User: The target is a bacterial MaoC family dehydratase: MADFYFDDFTKGDSFSSPGMTVTESQIIDFAMRYDPQSFHTNVEAGEKSIFGGLVASGIHTVALTFRLLLMTGMLDNNLGSPGFDEMRWLKPVRPGDTLYATAEVLGTSPSKKHLDRGTVRFRYSARNQHGDEVFSVVGIQILRRRME

The starting design is a 65-residue minibinder: SEEELEMLEDMMDDLEEMMQDLAKEAEKAYNEGDLEAWQEAEGKKFNAFMSYMMAEQMYQQAEAQ

The two are predicted to dock like this:
Amino acid sequence: MADFYFDDFTKGDSFSSPGMTVTESQIIDFAMRYDPQSFHTNVEAGEKSIFGGLVASGIHTVALTFRLLLMTGMLDNNLGSPGFDEMRWLKPVRPGDTLYATAEVLGTSPSKKHLDRGTVRFRYSARNQHGDEVFSVVGIQILRRRME
Amino acid sequence: SEEELEMLEDMMDDLEEMMQDLAKEAEKAYNEGDLEAWQEAEGKKFNAFMSYMMAEQMYQQAEAQ
Repeated sequence: MADFYFDDFTKGDSFSSPGMTVTESQIIDFAMRYDPQSFHTNVEAGEKSIFGGLVASGIHTVALTFRLLLMTGMLDNNLGSPGFDEMRWLKPVRPGDTLYATAEVLGTSPSKKHLDRGTVRFRYSARNQHGDEVFSVVGIQILRRRME
Repeated sequence: SEEELEMLEDMMDDLEEMMQDLAKEAEKAYNEGDLEAWQEAEGKKFNAFMSYMMAEQMYQQAEAQ
């Protein structure tokens, strides 16, 4: 189990996840529950849409990205996030794609009000099996400091 | 507590229903060619999903105790 505290992050650090293949059934199941637009649930509707085929919901791609990042342990001492910025869906995710997530530390800032924590700014990214970036976002995470 | 778990379950159910309704709004806007309305509904759906993920994490933590 990784044990990452605020103090363990330095600008330029990077984290990489293992891969996860996304299947047609996963795309349809997720969309039926959370985002049942026709081009996420119906192959024929997807083919007629501006996407030219069945595509994963944008929120499915977000969920997969963070699921992959959680596997690294980097967010184990996360206390919360004030928000996300610069969110971009750059390419569709299609049945059979394999996604890999990365996070890069853009900067760190100890809290002036709370000595037990600080903020770390990350650039999170997901890429497919071809190296194409499919999703990116800048996130700010509040992390516990090591107080010993 | 059982009360905390039930409250989190109810919140997740409400958020899931909200996402379903927002997906209907988004597809309606898409079919009408209203890109701005489509993007607005997509943004609201994203926010609902982030809240859902937080509630699910809290539920799993509370249940493990």

How does it sit on the target?

Reply: Every structure and outcome here is a prediction, with no binding measurements behind it. The binder lays two helices against the target. The first follows the target's stretch from Met32 to Phe39, with binder Gln20 and Glu27 hydrogen bonding to its backbone, while binder Tyr30 reaches target Ile50. On the second helix, Trp38 rests against target Phe39, Ile50 and Phe51, and Lys45 pairs with target Asp35. Binder Phe46, Phe49, Met50 and Met53 cover a hydrophobic surface that includes target Ile59, Phe66, Phe84 and Met87.

User: What does the first round, Trp38Ile + Met50Phe, do?

Reply: It scores far below the start, and the binder cannot be placed reliably. Isoleucine cannot reproduce Trp38's hydrogen bond to target Gln37 or its broad ring, and phenylalanine is stiffer than the methionine beside target Phe84. Either substitution could be responsible.

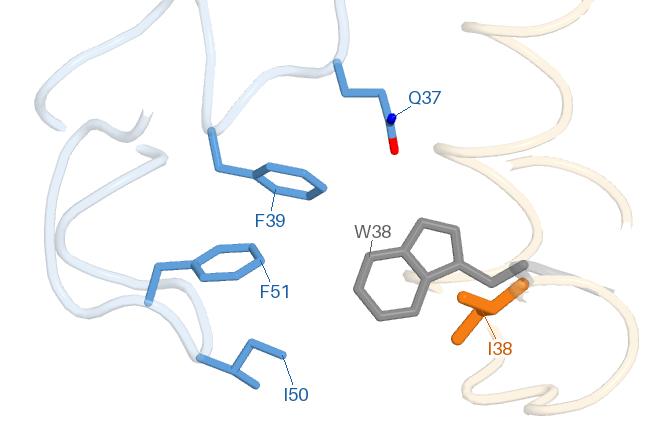
Trp38Ile, laid onto the earlier pose near target Gln37, Phe39, Ile50 and Phe51, with the old side chain gray, the new one orange and target residues blue. Only one of the repeated predictions is pictured each time, with dashes for its possible hydrogen bonds; the text counts only contacts that most of the models share.

User: And Glu27Tyr + Tyr52Ser?

Reply: This also scores far below the start, with no dependable binding mode. Glu27 hydrogen bonds to the backbone and side chain of target Ser38, where a bulky ring may not fit. Serine is probably too short to replace Tyr52's packing and hydrogen bond with target Tyr34.

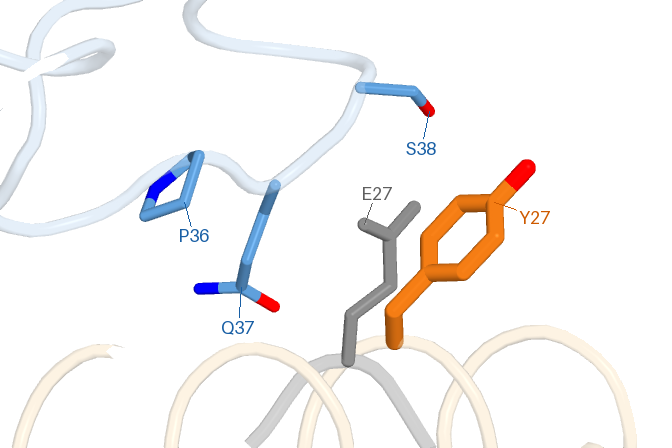
Glu27Tyr beside target Pro36, Gln37 and Ser38.

User: What about Met19Leu + Asn47Tyr?

Reply: The pair scores above the start and becomes the best design so far. Leu19 keeps methionine's contact with target Tyr34, and Tyr47 reaches target Met87, whereas asparagine has no lasting partner. Binder Glu16 stops leaning on target Arg33, and binder Phe46 leaves target Ile59. Wider hydrophobic coverage may explain the gain, though neither substitution is tested alone.

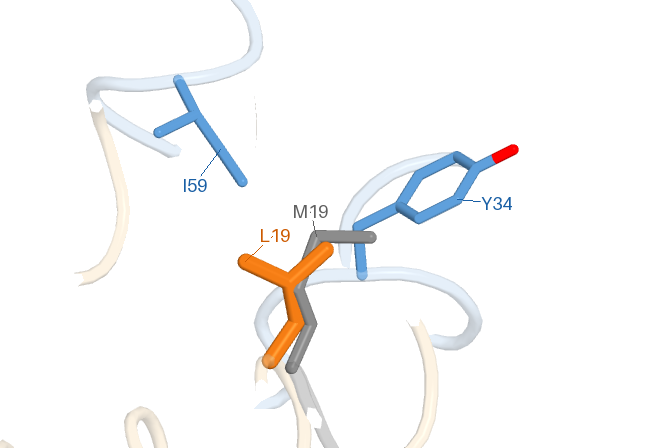
Met19Leu with target Tyr34 and Ile59.

User: How does Glu16Pro + Lys45Arg fare on that design?

Reply: It scores far below it. Pro16 still touches target Tyr34, and Arg45 keeps the salt bridge to target Asp35. Binder Gln20 gains packing with target Arg33, but binder Ala23 and Tyr52 lose theirs with target Pro36 and Tyr34, respectively. Proline, lacking a backbone NH, may distort the first helix.

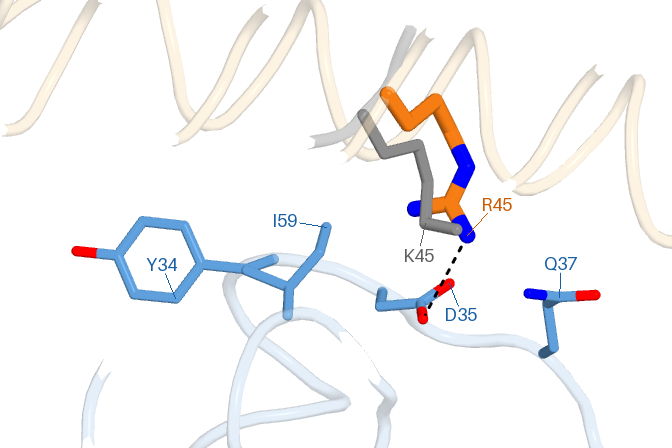
Lys45Arg among target Tyr34, Asp35, Gln37 and Ile59.

User: What happens with Glu16Gly + Ala26Val?

Reply: The variant scores far below the best design so far, and its placement is uncertain. Glycine removes the side chain lying against target Tyr34, while valine adds bulk where Ala26 only grazes target Gln37. Both also favor helices less than the residues they replace.

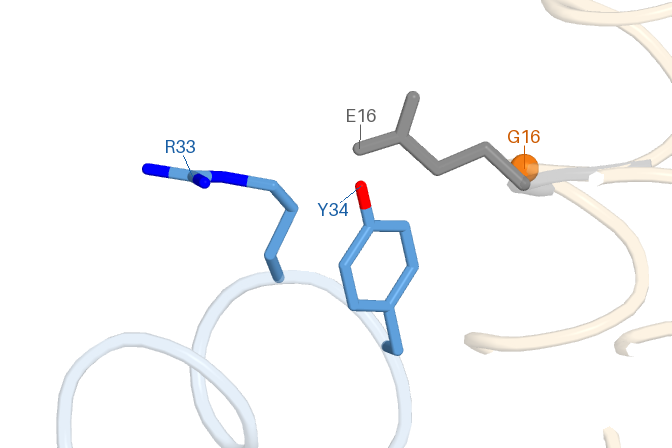
Glu16Gly, laid onto the earlier pose, with target Arg33 and Tyr34.

User: And Leu19Gln + Phe49Val?

Reply: This round scores far below the best design so far and yields no convincing complex. Glutamine puts a polar group where Leu19 meets target Tyr34. Valine probably cannot fill the space Phe49 occupies among target Phe30, Tyr34, Ile59 and Ala63.

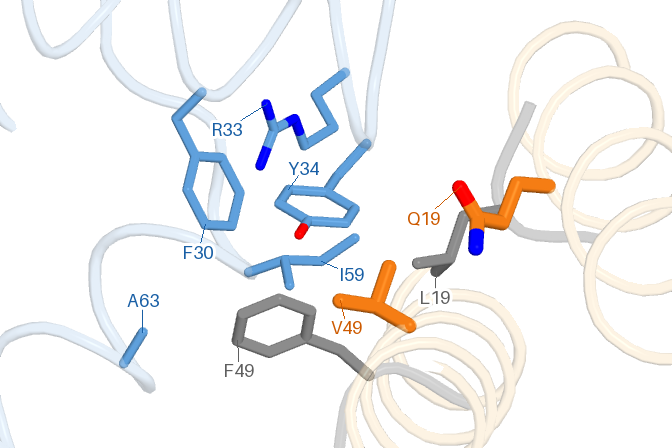
Phe49Val and Leu19Gln near target Phe30, Tyr34, Ile59 and Ala63.

User: What comes of Glu16His + Glu27Asp + Glu42Leu + Phe49Asp?

Reply: Together they score far below the best design so far, without a reliable pose. Asp49 would bury a charge in a hydrophobic site, Asp27 may fall short of target Ser38, and Leu42 cannot keep glutamate's hydrogen bond to target Gln37. His16 alters a neighbor of target Tyr34. These effects cannot be separated.

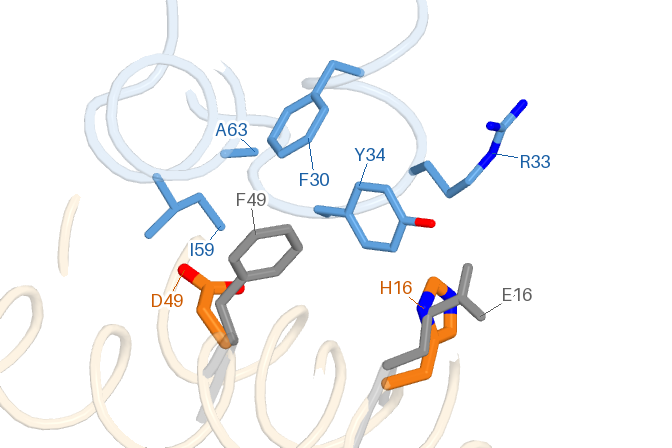
Phe49Asp and Glu16His, laid onto the earlier pose, near target Phe30, Arg33, Tyr34 and Ile59.

User: How about Glu27Gln + Lys45Met?

Reply: This scores above the best design so far, so both substitutions carry forward. Gln27 preserves the hydrogen bonds to target Ser38, and binder Ala26 now settles against target Gln37. Met45 gives up the salt bridge but still touches target Asp35. Neutral side chains of similar length may be cheaper to bury here than charged ones.

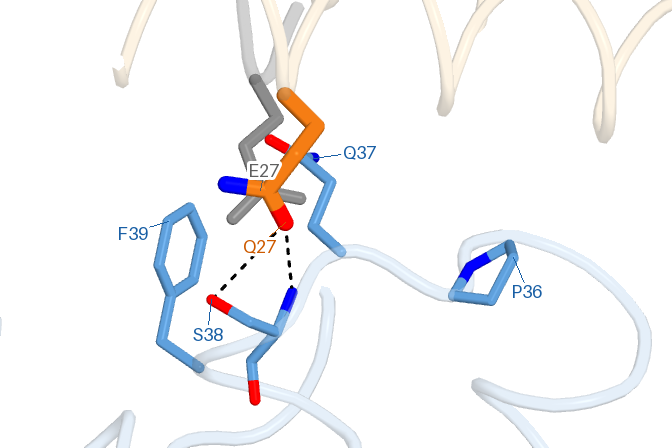
Glu27Gln along target Pro36, Gln37, Ser38 and Phe39.

User: What does Glu16Arg + Gln20Asp + Tyr30Ile + Phe46Trp do?

Reply: It scores far below the new best. Arg16 trades a salt bridge with target Arg33 for a bond to its backbone. Asp20 loses glutamine's hold on the backbone of target Met32 and Arg33, and Ile30 loses the hydrogen bond to target Ile50. Trp46 gains target Ile59 and Phe66 but leaves target Trp89. The binder shifts, and new hydrogen bonds elsewhere apparently fail to offset these losses and the reduced packing of its Leu19 and Trp38.

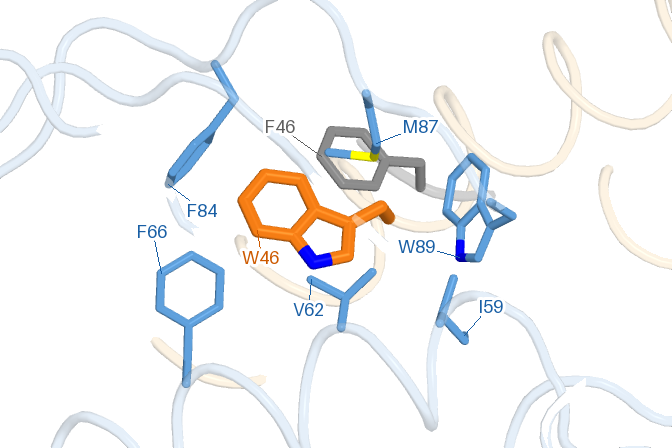
Phe46Trp among target Ile59, Val62, Phe66, Phe84, Met87 and Trp89.

User: And Leu15Ala + Glu16Val + Tyr52Phe + Tyr59Arg?

Reply: The result is about level with the best design so far, which stays in place. Binder positions 15 and 59 have no steady partner before or after. Val16 and Phe52 both still touch target Tyr34, so Glu16's salt bridge to target Arg33 and Tyr52's hydrogen bonds to target Arg33 and Tyr34 seem dispensable.

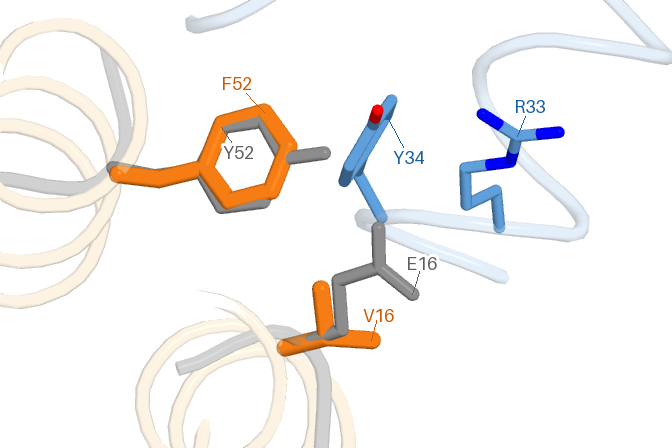
Tyr52Phe and Glu16Val beside target Arg33 and Tyr34.

User: What about Ala26Thr + Tyr30Phe?

Reply: That scores far below the best design so far. Thr26 keeps alanine's contact with target Gln37. The new phenylalanine lies against target Phe39, Ile50 and Phe51 but has no hydroxyl to bond with Ile50's backbone. Binder Trp38 also loses target Gln37, Phe39 and Ile50, suggesting that the hydroxyl helps organize this corner, although threonine may contribute.

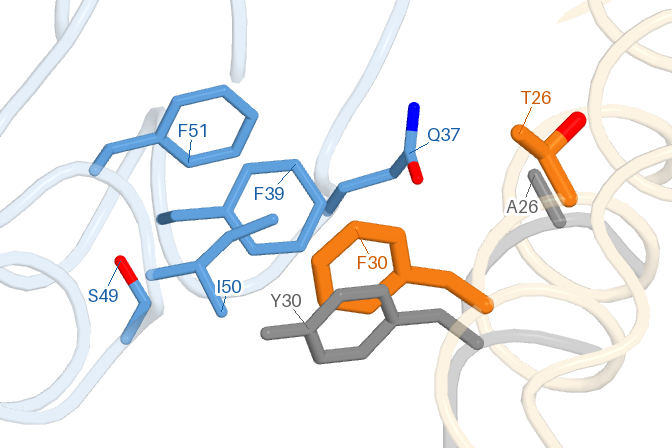
Tyr30Phe and Ala26Thr with target Gln37, Phe39, Ile50 and Phe51.

User: How does Gln20Val + Tyr30Ser + Met45Ala + Met50Tyr fare?

Reply: It scores far below the best design so far, and no clear arrangement emerges. Val20 cannot make glutamine's bonds to the target backbone, and Ser30 lacks the ring that meets target Phe39 and Ile50. Ala45 offers target Asp35 less surface, while Tyr50 may crowd target Phe84.

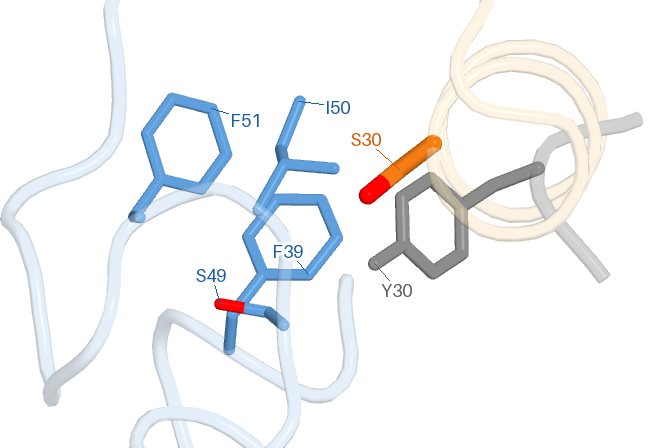
Tyr30Ser near target Phe39, Ser49, Ile50 and Phe51.

User: And Glu16Lys + Ala26Leu?

Reply: The pair scores far below the best design so far, leaving the pose in doubt. Lysine puts a like charge where Glu16 pairs with target Arg33, and leucine may be too large for alanine's place against target Gln37.

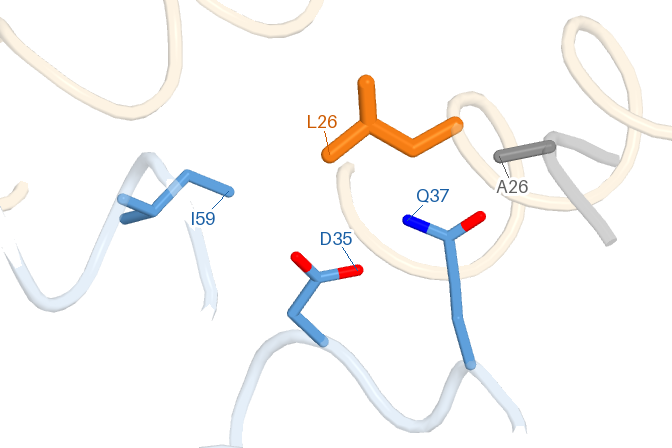
Ala26Leu with target Asp35, Gln37 and Ile59.

User: What happens with Glu16Tyr + Tyr30Phe + Tyr47Arg + Phe49Asn?

Reply: This variant scores far below the best design so far and has no trustworthy placement. It removes the groups that bond to target Arg33 and Ile50, puts a charge beside target Met87, and offers a polar amide to the hydrophobic site around target Ile59. Any of these could hurt.

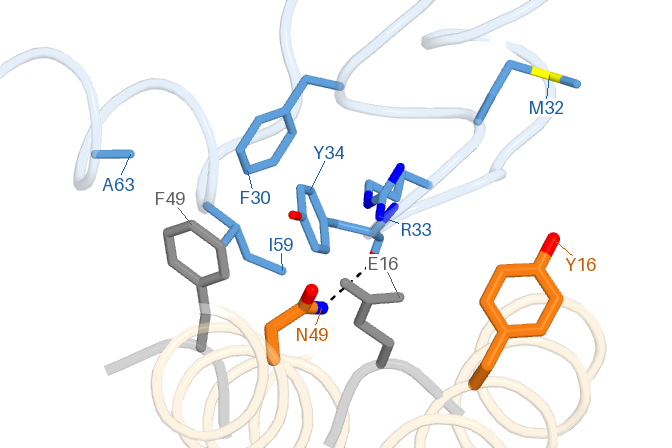
Phe49Asn and Glu16Tyr near target Phe30, Arg33, Tyr34 and Ile59.

User: What about Tyr30Phe + Met45Val?

Reply: These score far below the best design so far. The hydrogen bond to target Ile50 disappears again, and Val45 touches target Ile59 instead of Asp35. Binder Trp38 loses target Ile50 and Phe51, and binder Tyr47 loses target Met87. The resemblance to Ala26Thr + Tyr30Phe points toward the missing hydroxyl, without isolating it.

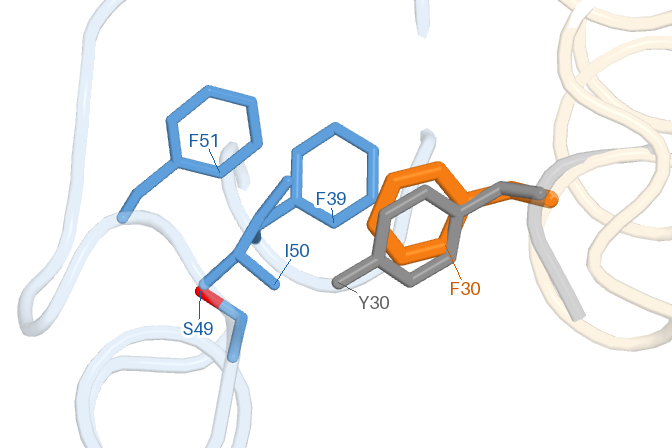
Tyr30Phe beside target Phe39, Ser49, Ile50 and Phe51.

User: And Glu16Val + Gly43Lys + Phe49Met + Gln61Arg?

Reply: This round scores above the best design so far, and its substitutions are kept. Val16 drops the salt bridge to target Arg33 but stays against target Tyr34. Met49 retains phenylalanine's contacts with target Phe30, Tyr34 and Ile59, though not Ala63. From previously unengaged positions, Lys43 reaches target Met87 and Arg61 hydrogen bonds to the backbone of target Asp76 and Asn78. The broader interface may help, as may replacing a helical glycine, but no single substitution can take the credit.

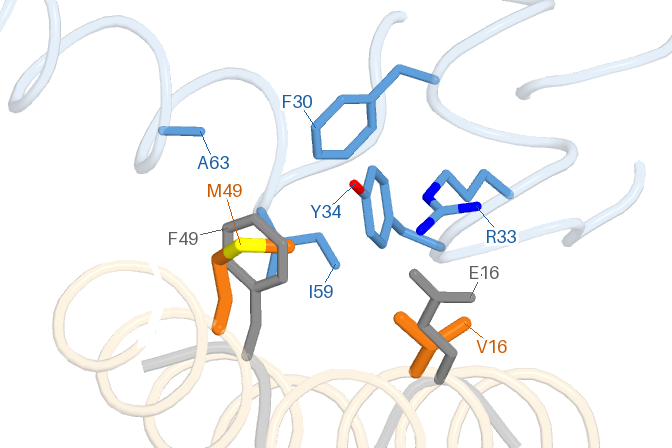
Phe49Met and Glu16Val with target Phe30, Arg33, Tyr34, Ile59 and Ala63.

User: Which design is best overall?

Reply: That one, which scores far above the start: SEEELEMLEDMMDDLVEMLQDLAKEAQKAYNEGDLEAWQEAEKKMFYAMMSYMMAEQMYQRAEAQ

It carries Glu16Val + Met19Leu + Glu27Gln + Gly43Lys + Lys45Met + Asn47Tyr + Phe49Met + Gln61Arg, and its interface is predicted with confidence.

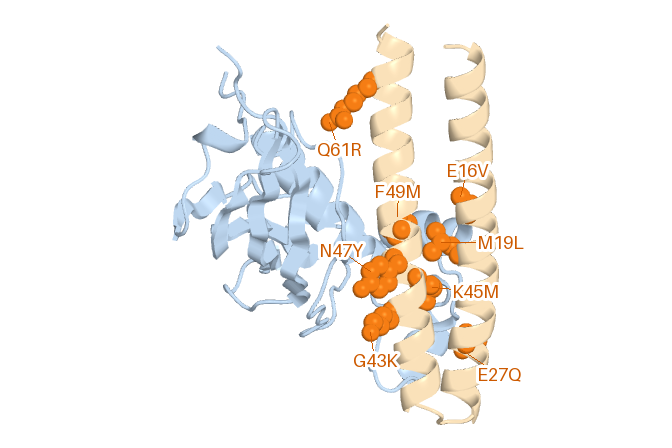
The whole final complex, with the target pale blue, the binder pale orange and side chains that differ from the start as orange spheres.

User: What does this target want from a binder?

Reply: The predictions favor hydrogen bonds to the target's backbone, surrounded by hydrophobic packing. Because substitutions always come in groups, each positional preference is an inference.

The apparent anchors are binder Gln20 on target Met32 and Arg33, binder Gln27 on target Ser38, and binder Tyr30, hydroxyl included, on target Ile50, with binder Trp38 alongside. Near target Tyr34, the predictions favor nonpolar side chains at binder positions 19 and 49, with methionine or phenylalanine at 49, and a ring at 52. They favor a small alanine at 26 and a long, neutral methionine at 45. Binder Phe46, Tyr47 and Met50 cover the patch around target Phe84 and Met87, and binder Lys43 and Arg61 extend the edges. Position 16 accepts glutamate or valine.

The predictions argue against proline or glycine at binder position 16, small or polar residues at 49, extra bulk at 26, 46 or 50, and substitutions that strip the anchors of their hydrogen bonds.